Mutating a nanobody against ribosomal protein L11 methyltransferase

The target is ribosomal protein L11 methyltransferase from a termite gut metagenome, possibly a single domain of it: MNYLEFTFHTIPSTEIIHDVLSAVLGEVGFDSFMEHECGIKGYIPKEAFNKEAMEEALRDFPLDDVRISYIWQEAEDKDWNEEWEKNRQ

The starting nanobody, numbered sequentially along its chain: EVQLQASGGGLVQAGGSLRLSCAASGSSGRLVTMAWYRQSPGKERELVAKSQLGYSTYADSVKGRFTISNDAAKNTVDLQMNSLKPEDTAVYYCNALFLIRPGGRRGLLWVWGQGTQVTVSS

Computed backbone of the complex, before any changes:
């Protein structure tokens, strides 16, 4: 299954903010998360990804004064084989 | 089974004070936000005050007159309403956001309490 990997950063960066973020992202189709310095990584199948839905959920984030930023890439090339596949799209 | 119970409403003359209380029972998660909303007939429900992660915020129309606070002795989140005006007349509702773990995954649960009527006579 083809996944997108998002790296989310939050300001401020606290365990409770990261936990709330993972709950919000789960509602829009993210199905796994990893701890990351100053944020979390989230994973979503490409066919489930809806950018508008994700960005609306982030705009409606239930905690005040939390800034969330992210970058993303295709995760499948990273997860399957270090020997044959380079980290690429 | 988290339930919220709002209480403390009543009839008061303009310039008077009331204290509303909101108590949570049956909690199975971590309380993240507690808020007070109000609704007058024919109008949309509006945010009055919110307590979130130790910080409080207020609607402009109530700043300086209303104070949200914890009452540790009663395990409630209270709304102290001073210098009440007829335009504060409404049903007041408390609302909370809990962080829960259904099946080990993180989730959010919004819970609403029943309303309590506040009537401010001129």
């Amino acid at each position: 299954m083809n996944y997108l990997e998002f790296t989310f950063h939050t300001i401020p960066s606290t365990e409770i903010i990261h936990d709330v973020l993972s709950a919000v992202l789960g509602e829009v189709g993210f199905d796994s998360f990893m701890e990351h310095e100053c944020g979390i990584k989230g994973y979503i199948p490409k066919e489930a990804f809806n950018k508008e839905a994700m960005e609306e959920a982030l705009r409606d984030f239930p905690l005040d004064d939390v800034r969330i930023s992210y970058i993303w890439q295709e995760a499948e090339d990273k997860d399957w084989n270090e020997e044959w596949e380079k980290n690429r799209q | 089974e988290v339930q919220l119970q709002a209480s403390g409403g009543g009839l008061v003359q303009a310039g008077g004070s009331l204290r509303l209380s909101c108590a949570a029972s049956g909690s199975s998660g971590r309380l993240v936000t507690m808020a007070w909303y109000r609704q007058s007939p024919g109008k949309e429900r509006e945010l009055v005050a919110k307590s979130q992660l130790g910080y409080s915020t207020y609607a402009d129309s109530v700043k300086g007159r209303f104070t949200i606070s914890n009452d540790a002795a009663k395990n409630t989140v209270d709304l102290q309403m001073n210098s009440l005006k007829p335009e504060d007349t409404a049903v007041y509702y408390c609302n909370a956001l809990f962080l829960i773990r259904p099946g080990g995954r993180r989730g959010l649960l919004w819970v609403w309490g029943q309303g309590t009527q506040v009537t401010v006579s001129s």

Every structure here is predicted, and every verdict on binding is computed from those structures rather than measured.

1. We begin with Q52V. The binder's Gln52, in CDR2, hydrogen-bonds to the backbone of target Pro62 and Asp64 and rests against Leu63. Can you tell me whether predicted binding gets worse or better? Far worse, most likely. The variant has no reliable placement on the target, plausibly because valine's side chain cannot make those hydrogen bonds. The starting design remains the running best.

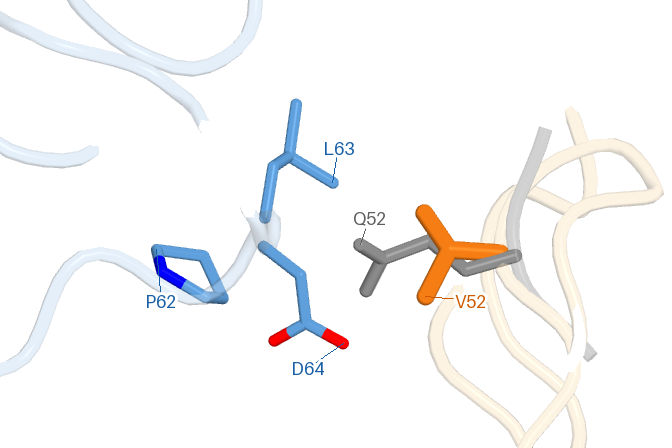
Q52V laid onto the earlier pose, with the old side chain gray, the new one orange, and target Pro62, Leu63 and Asp64 blue. These views use one predicted model apiece and draw its polar contacts as dashes; the description keeps to bonds found in a majority of the models.

2. The binder's Gly107, in CDR3, only grazes target Ala23. Up, down, or flat: modelled binding after G107L? Down, a long way, so glycine stays. No convincing complex emerges. The loop may need glycine's flexibility, or there may be no room for leucine.

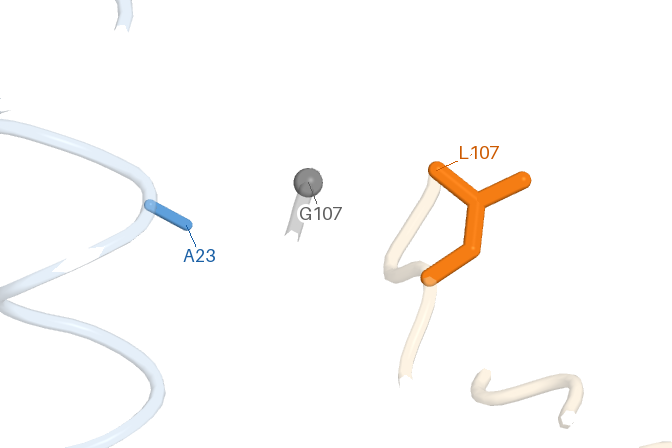
G107L laid onto the earlier pose, with target Ala23.

3. Next door, the binder's Arg106 lies against Asp19 and Ala23 of a target helix and forms a salt bridge with Asp19. What happens to predicted binding if we go with R106H? It improves, giving a new running best. Histidine keeps both packing contacts and hydrogen-bonds to Asp19, while binder Leu99 gains contact with target Val20. A compact polar group may fit this surface better than a long charged one.

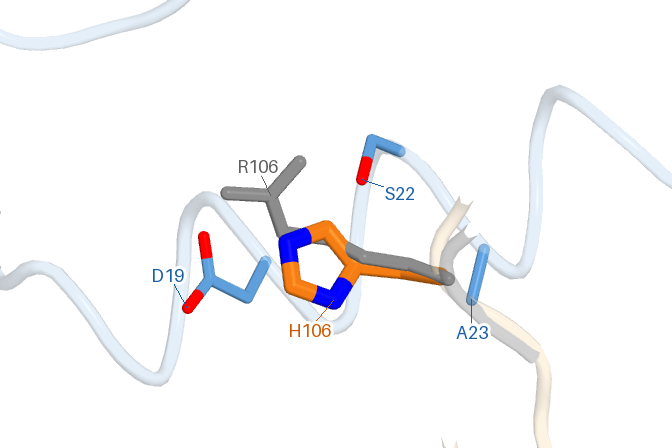
R106H with target Asp19, Ser22 and Ala23.

4. In this design, the binder's Arg30, in CDR1, touches target Ile16 and pairs with the charge of Asp19. What is the expected affinity change for R30H? None to speak of, and the running best stands. Histidine keeps the Ile16 contact without the salt bridge, and binder Arg105 settles against target Asp31. That bridge seems to add little.

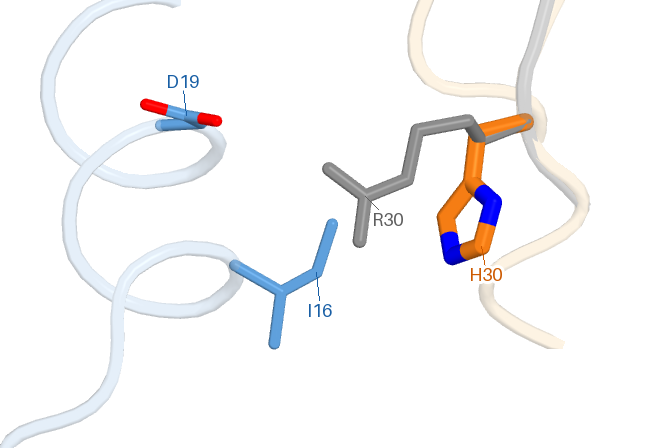
R30H with target Ile16 and Asp19.

5. This step combines K50R and R105Y. The binder's Lys50 forms a salt bridge with target Asp64, and its Arg105 brushes target Asp31 and Phe33. Is the variant predicted to out-bind the running best? No, it falls far short and is dropped. Arg50 keeps the bridge and Tyr105 still skims Asp31, so the contacts do not explain the loss, and we cannot blame either mutation alone.

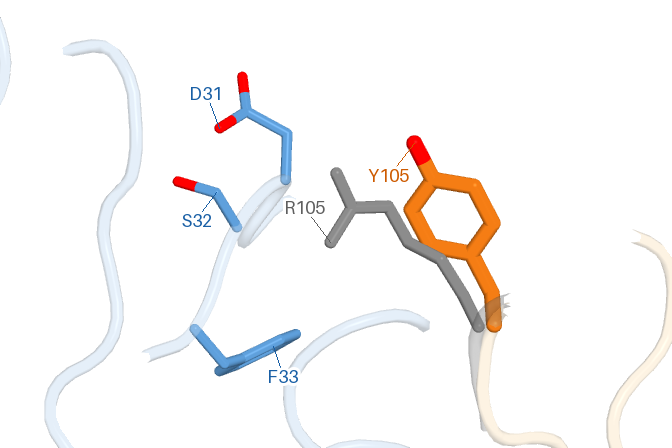
R105Y with target Asp31, Ser32 and Phe33.

6. The binder's Pro102, in CDR3, has no lasting contact with the target. Does P102R strengthen the modelled hold? Yes, it does, and the mutation joins the running best. Arginine finds no steady partner either, so contacts offer no explanation. Altered loop flexibility or a general attraction to this acidic target are possibilities.

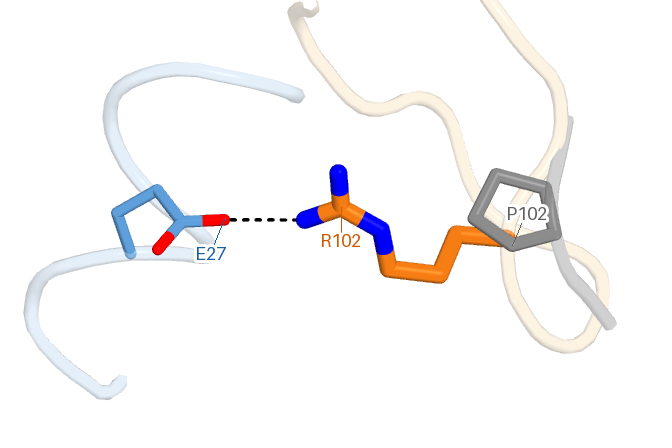
P102R with target Glu27.

7. Q52W replaces the binder glutamine that touches target Leu63 and bonds to the backbone of Pro62 and Asp64. Would you expect worse or better binding? Far worse, the prediction says, so glutamine stays. Tryptophan contacts target Ile17, Leu63, Asp64 and Val66, and bonds to the Asp64 backbone only. Binder Val32 and Lys50 gain contacts, but Leu53 loses target Leu63 and Leu108 loses target Val20. The bulky ring probably disturbs the wider fit.

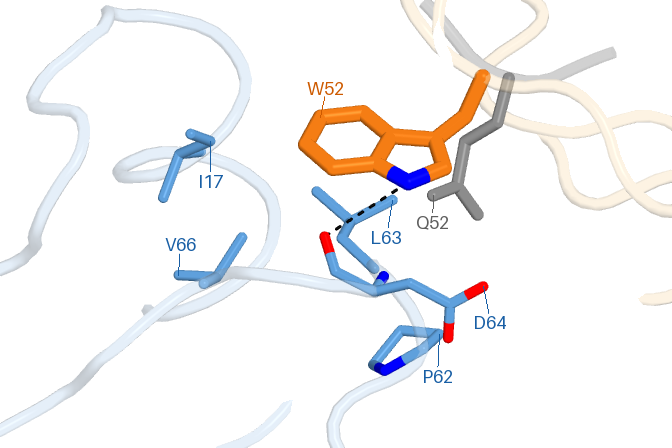
Q52W with target Ile17, Pro62, Leu63, Asp64 and Val66.

8. The binder's Leu97, in CDR3, sits against target Pro62. Is predicted binding up, down, or flat after L97P? Sharply down, and we keep leucine. No dependable bound arrangement appears. Proline restricts the backbone and lacks an amide hydrogen, so it may distort the base of CDR3.

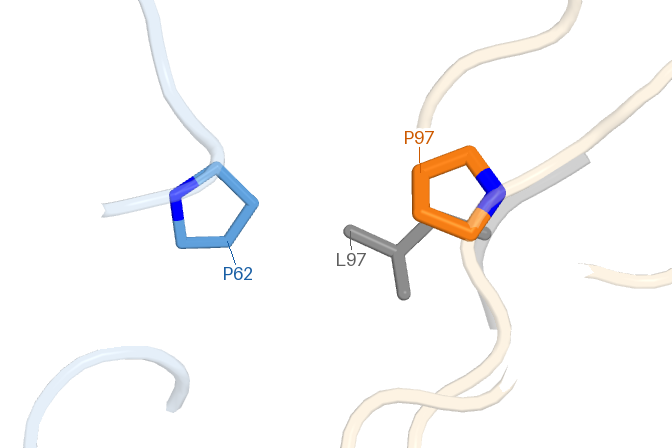
L97P laid onto the earlier pose, with target Pro62.

9. The binder's Thr33, in CDR1, just reaches target Pro62 and Leu63. What happens to computed binding with T33S? Nothing really, so the running best is unchanged. Serine makes no persistent contact, while binder Val32 picks up target Ile16. Threonine's methyl group appears dispensable.

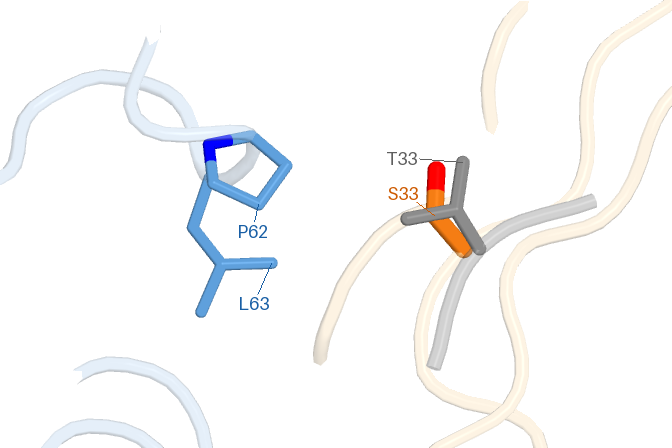
T33S with target Pro62 and Leu63.

10. Now take Y55V with H106N. The binder's Tyr55, in CDR2, has no regular target partner, while its His106 bonds to target Asp19 and lies against Asp19 and Ala23. What affinity change is expected? An increase, and both mutations are carried forward. Val55 also lacks a partner, but Asn106 keeps histidine's contacts and adds a hydrogen bond to target Ser22. That bond is a plausible cause, although this step cannot separate the two mutations.

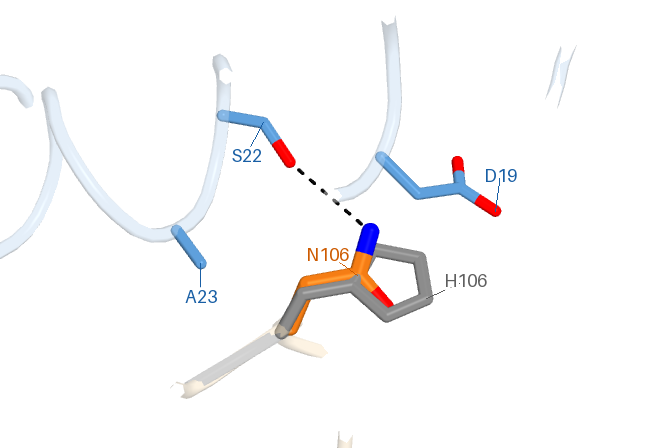
H106N with target Asp19, Ser22 and Ala23.

11. L97P returns on the updated design, where binder Leu97 still meets target Pro62. Can this variant out-bind the running best in the prediction? No, it falls far short and is set aside. Pro97 loses the contact. Binder Val32, Thr33 and Lys50 gain contacts on the target loop, but Gln52 loses its bond to target Pro62, and Leu53 leaves target Ile16 and Leu63. Proline's disruption apparently spreads to CDR2.

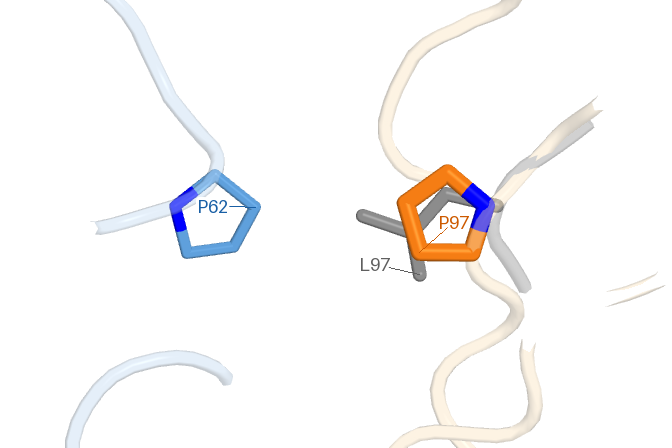
L97P with target Pro62.

12. K50Q changes the binder lysine that forms a salt bridge with target Asp64. Does it strengthen the predicted grip? No, binding stays roughly where it was, and we keep lysine. Glutamine hydrogen-bonds to Asp64, which suggests that a neutral donor serves about as well as a positive charge.

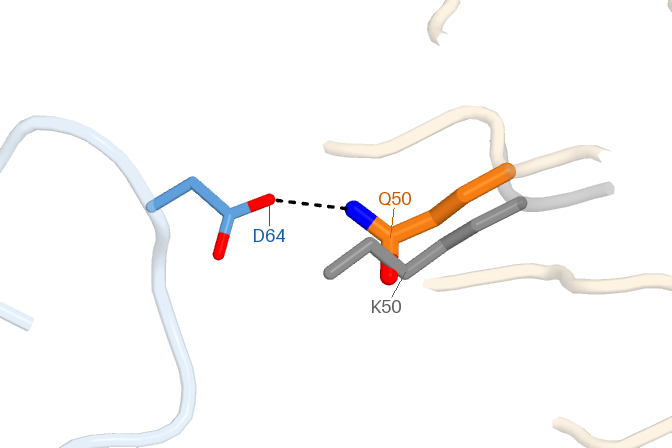
K50Q with target Asp64.

13. Consider L53I with R105L. The binder's Leu53 touches target Ile16 and Leu63, while its Arg105 lies along target Asp31 and bonds to that residue's backbone. Does modelled binding get worse or better? Most likely neither, so the pair is not kept. Ile53 retains only Ile16, and Leu105 meets target Phe33. Binder Val32 takes over target Val20 from Leu108, and Asn106 trades packing against target Asp19 for a bond to its backbone. Gains and losses may cancel.

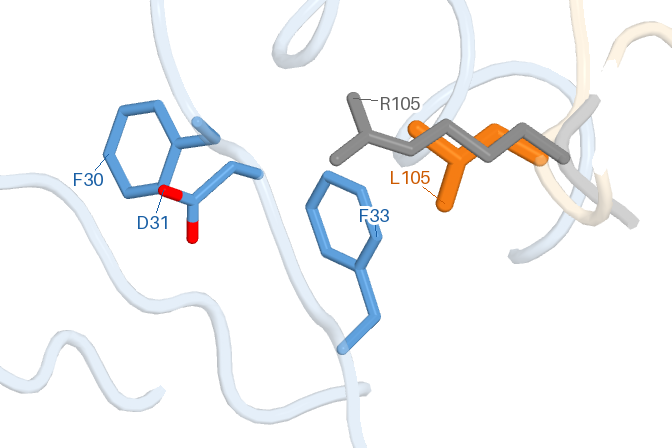
R105L with target Phe30, Asp31 and Phe33.

14. The binder's Arg30 now rests only on target Ile16. Up, down, or flat: predicted binding after R30I? Flat, and arginine remains. Isoleucine makes the same contact, as histidine did, so this position seems to need some packing surface but no particular charge.

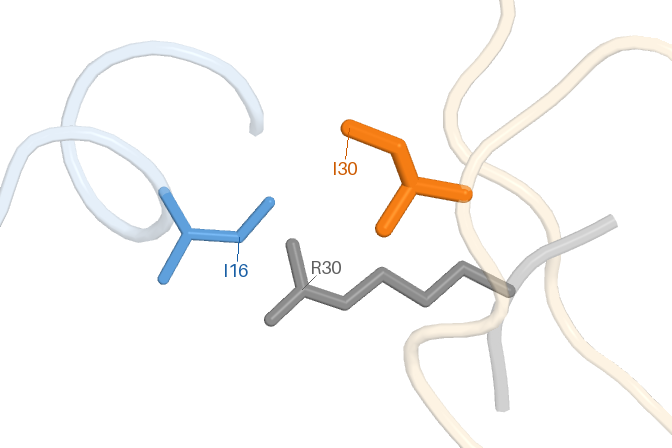
R30I with target Ile16.

15. The binder's Leu99, in CDR3, presses against target Asp19 and Val20. What happens to modelled binding if we go with L99P? It gets much weaker, and leucine stays. The complex can no longer be placed with confidence. Proline probably both removes helix packing and bends the loop.

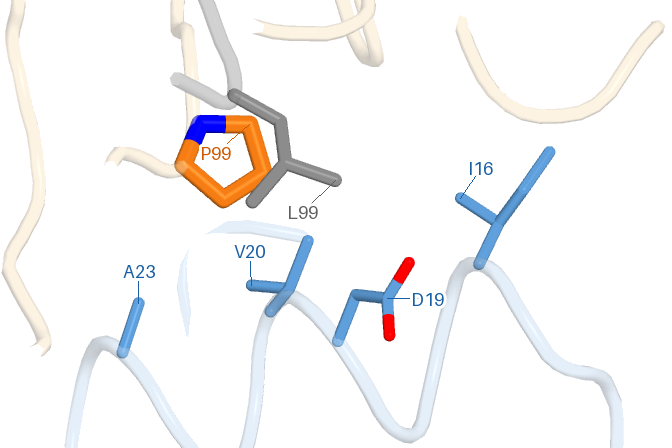
L99P laid onto the earlier pose, with target Ile16, Asp19, Val20 and Ala23.

16. N106R restores the starting residue where binder Asn106 bonds to target Asp19 and Ser22 and touches Ala23. What is the expected affinity change? A decrease, so asparagine stays. Arginine packs against Asp19 and Ala23 and regains its salt bridge, but has no bond to Ser22. Again, a compact hydrogen-bonding group seems the better fit.

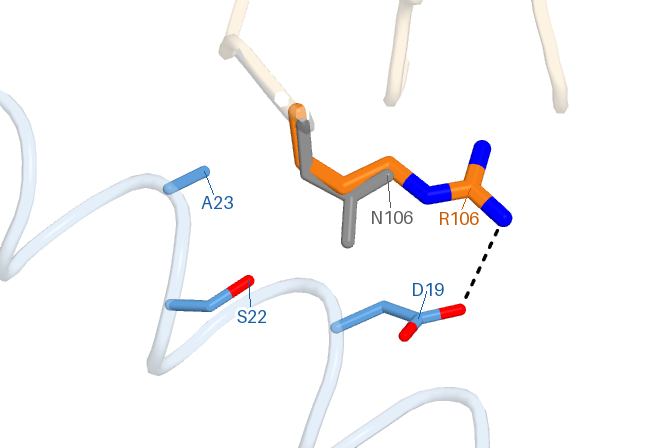
N106R with target Asp19, Ser22 and Ala23.

17. Q52F and L53Y come together. The binder's Gln52 bonds to the backbone of target Pro62 and Asp64, its Leu53 touches target Ile16, and both meet target Leu63. Is the pair predicted to out-bind the running best? No, it trails by a wide margin and is discarded. Both rings reach Ile16, Phe52 touches Leu63, and binder Val32 gains hydrophobic contacts. However, the backbone bonds vanish and binder Asn106 stops packing against target Asp19. Losing glutamine may be enough to explain this, as in earlier steps, though tyrosine's share is unknown.

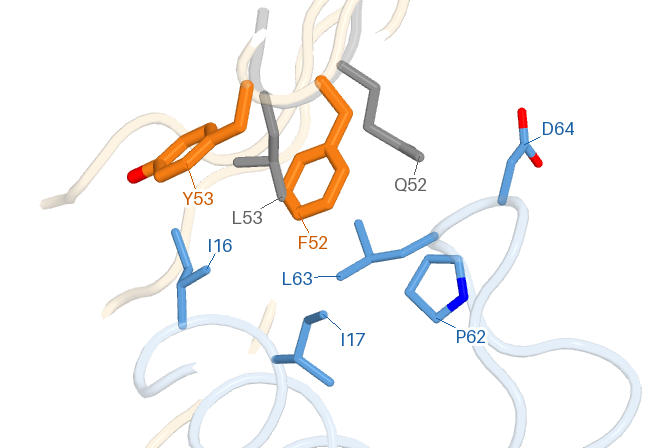
Q52F and L53Y with target Ile16, Ile17, Pro62, Leu63 and Asp64.

18. The binder's Val32, in CDR1, lightly touches target Ile16, Val20 and Leu63. Does V32A strengthen the computed hold? No, binding gets weaker, and valine stays. Alanine grazes only Leu63. Binder Arg30 swaps target Ile16 for a salt bridge with Asp19, while binder Leu53 and Trp110 reach target Ile17 and Pro62, respectively. Valine probably fills hydrophobic space that alanine leaves open.

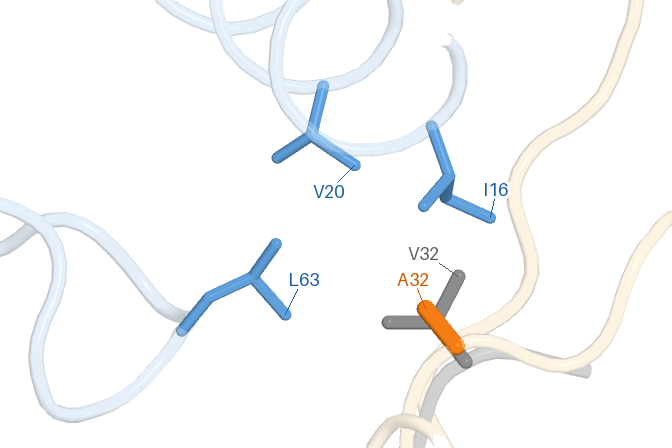
V32A with target Ile16, Val20 and Leu63.

The overall best is the design from step 10, which differs from the start by Y55V, P102R and R106N. It is predicted to bind far better than the start, with a confidently modelled interface.

Its sequence: EVQLQASGGGLVQAGGSLRLSCAASGSSGRLVTMAWYRQSPGKERELVAKSQLGVSTYADSVKGRFTISNDAAKNTVDLQMNSLKPEDTAVYYCNALFLIRRGGRNGLLWVWGQGTQVTVSS

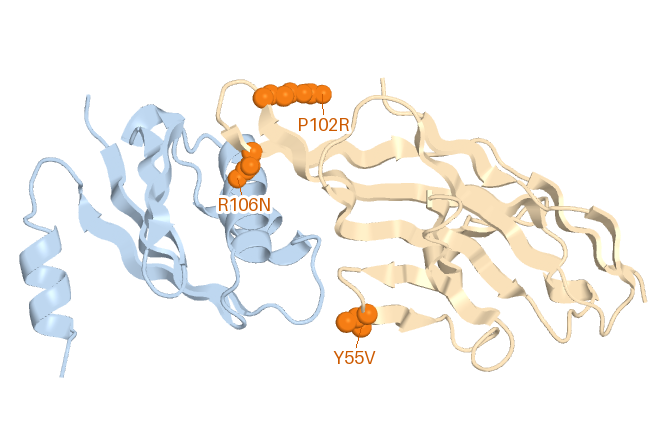
The final complex, with the target pale blue, the binder pale orange, and side chains that differ from the start as orange spheres.

So what does this target want from a binder? At the target loop from Pro62 to Asp64, the predictions favor glutamine at binder position 52 to bond with the backbone, leucine at 97 against Pro62, and lysine or glutamine at 50 facing Asp64. Along the target helix, they favor a compact polar residue at binder position 106, with asparagine reaching both Asp19 and Ser22. Binder Leu53, Leu99 and Leu108 supply hydrophobic packing, apparently supported by Val32. Arginine is favored over proline at 102 for unclear reasons, while positions 30 and 33 tolerate the mutations tried.

The predictions argue against valine or aromatic rings at binder position 52, proline at 97 or 99, leucine in place of Gly107, alanine at 32, and K50R combined with R105Y. Throughout, they seem to reward well-placed hydrogen bonds and preserved packing more than added bulk or salt bridges.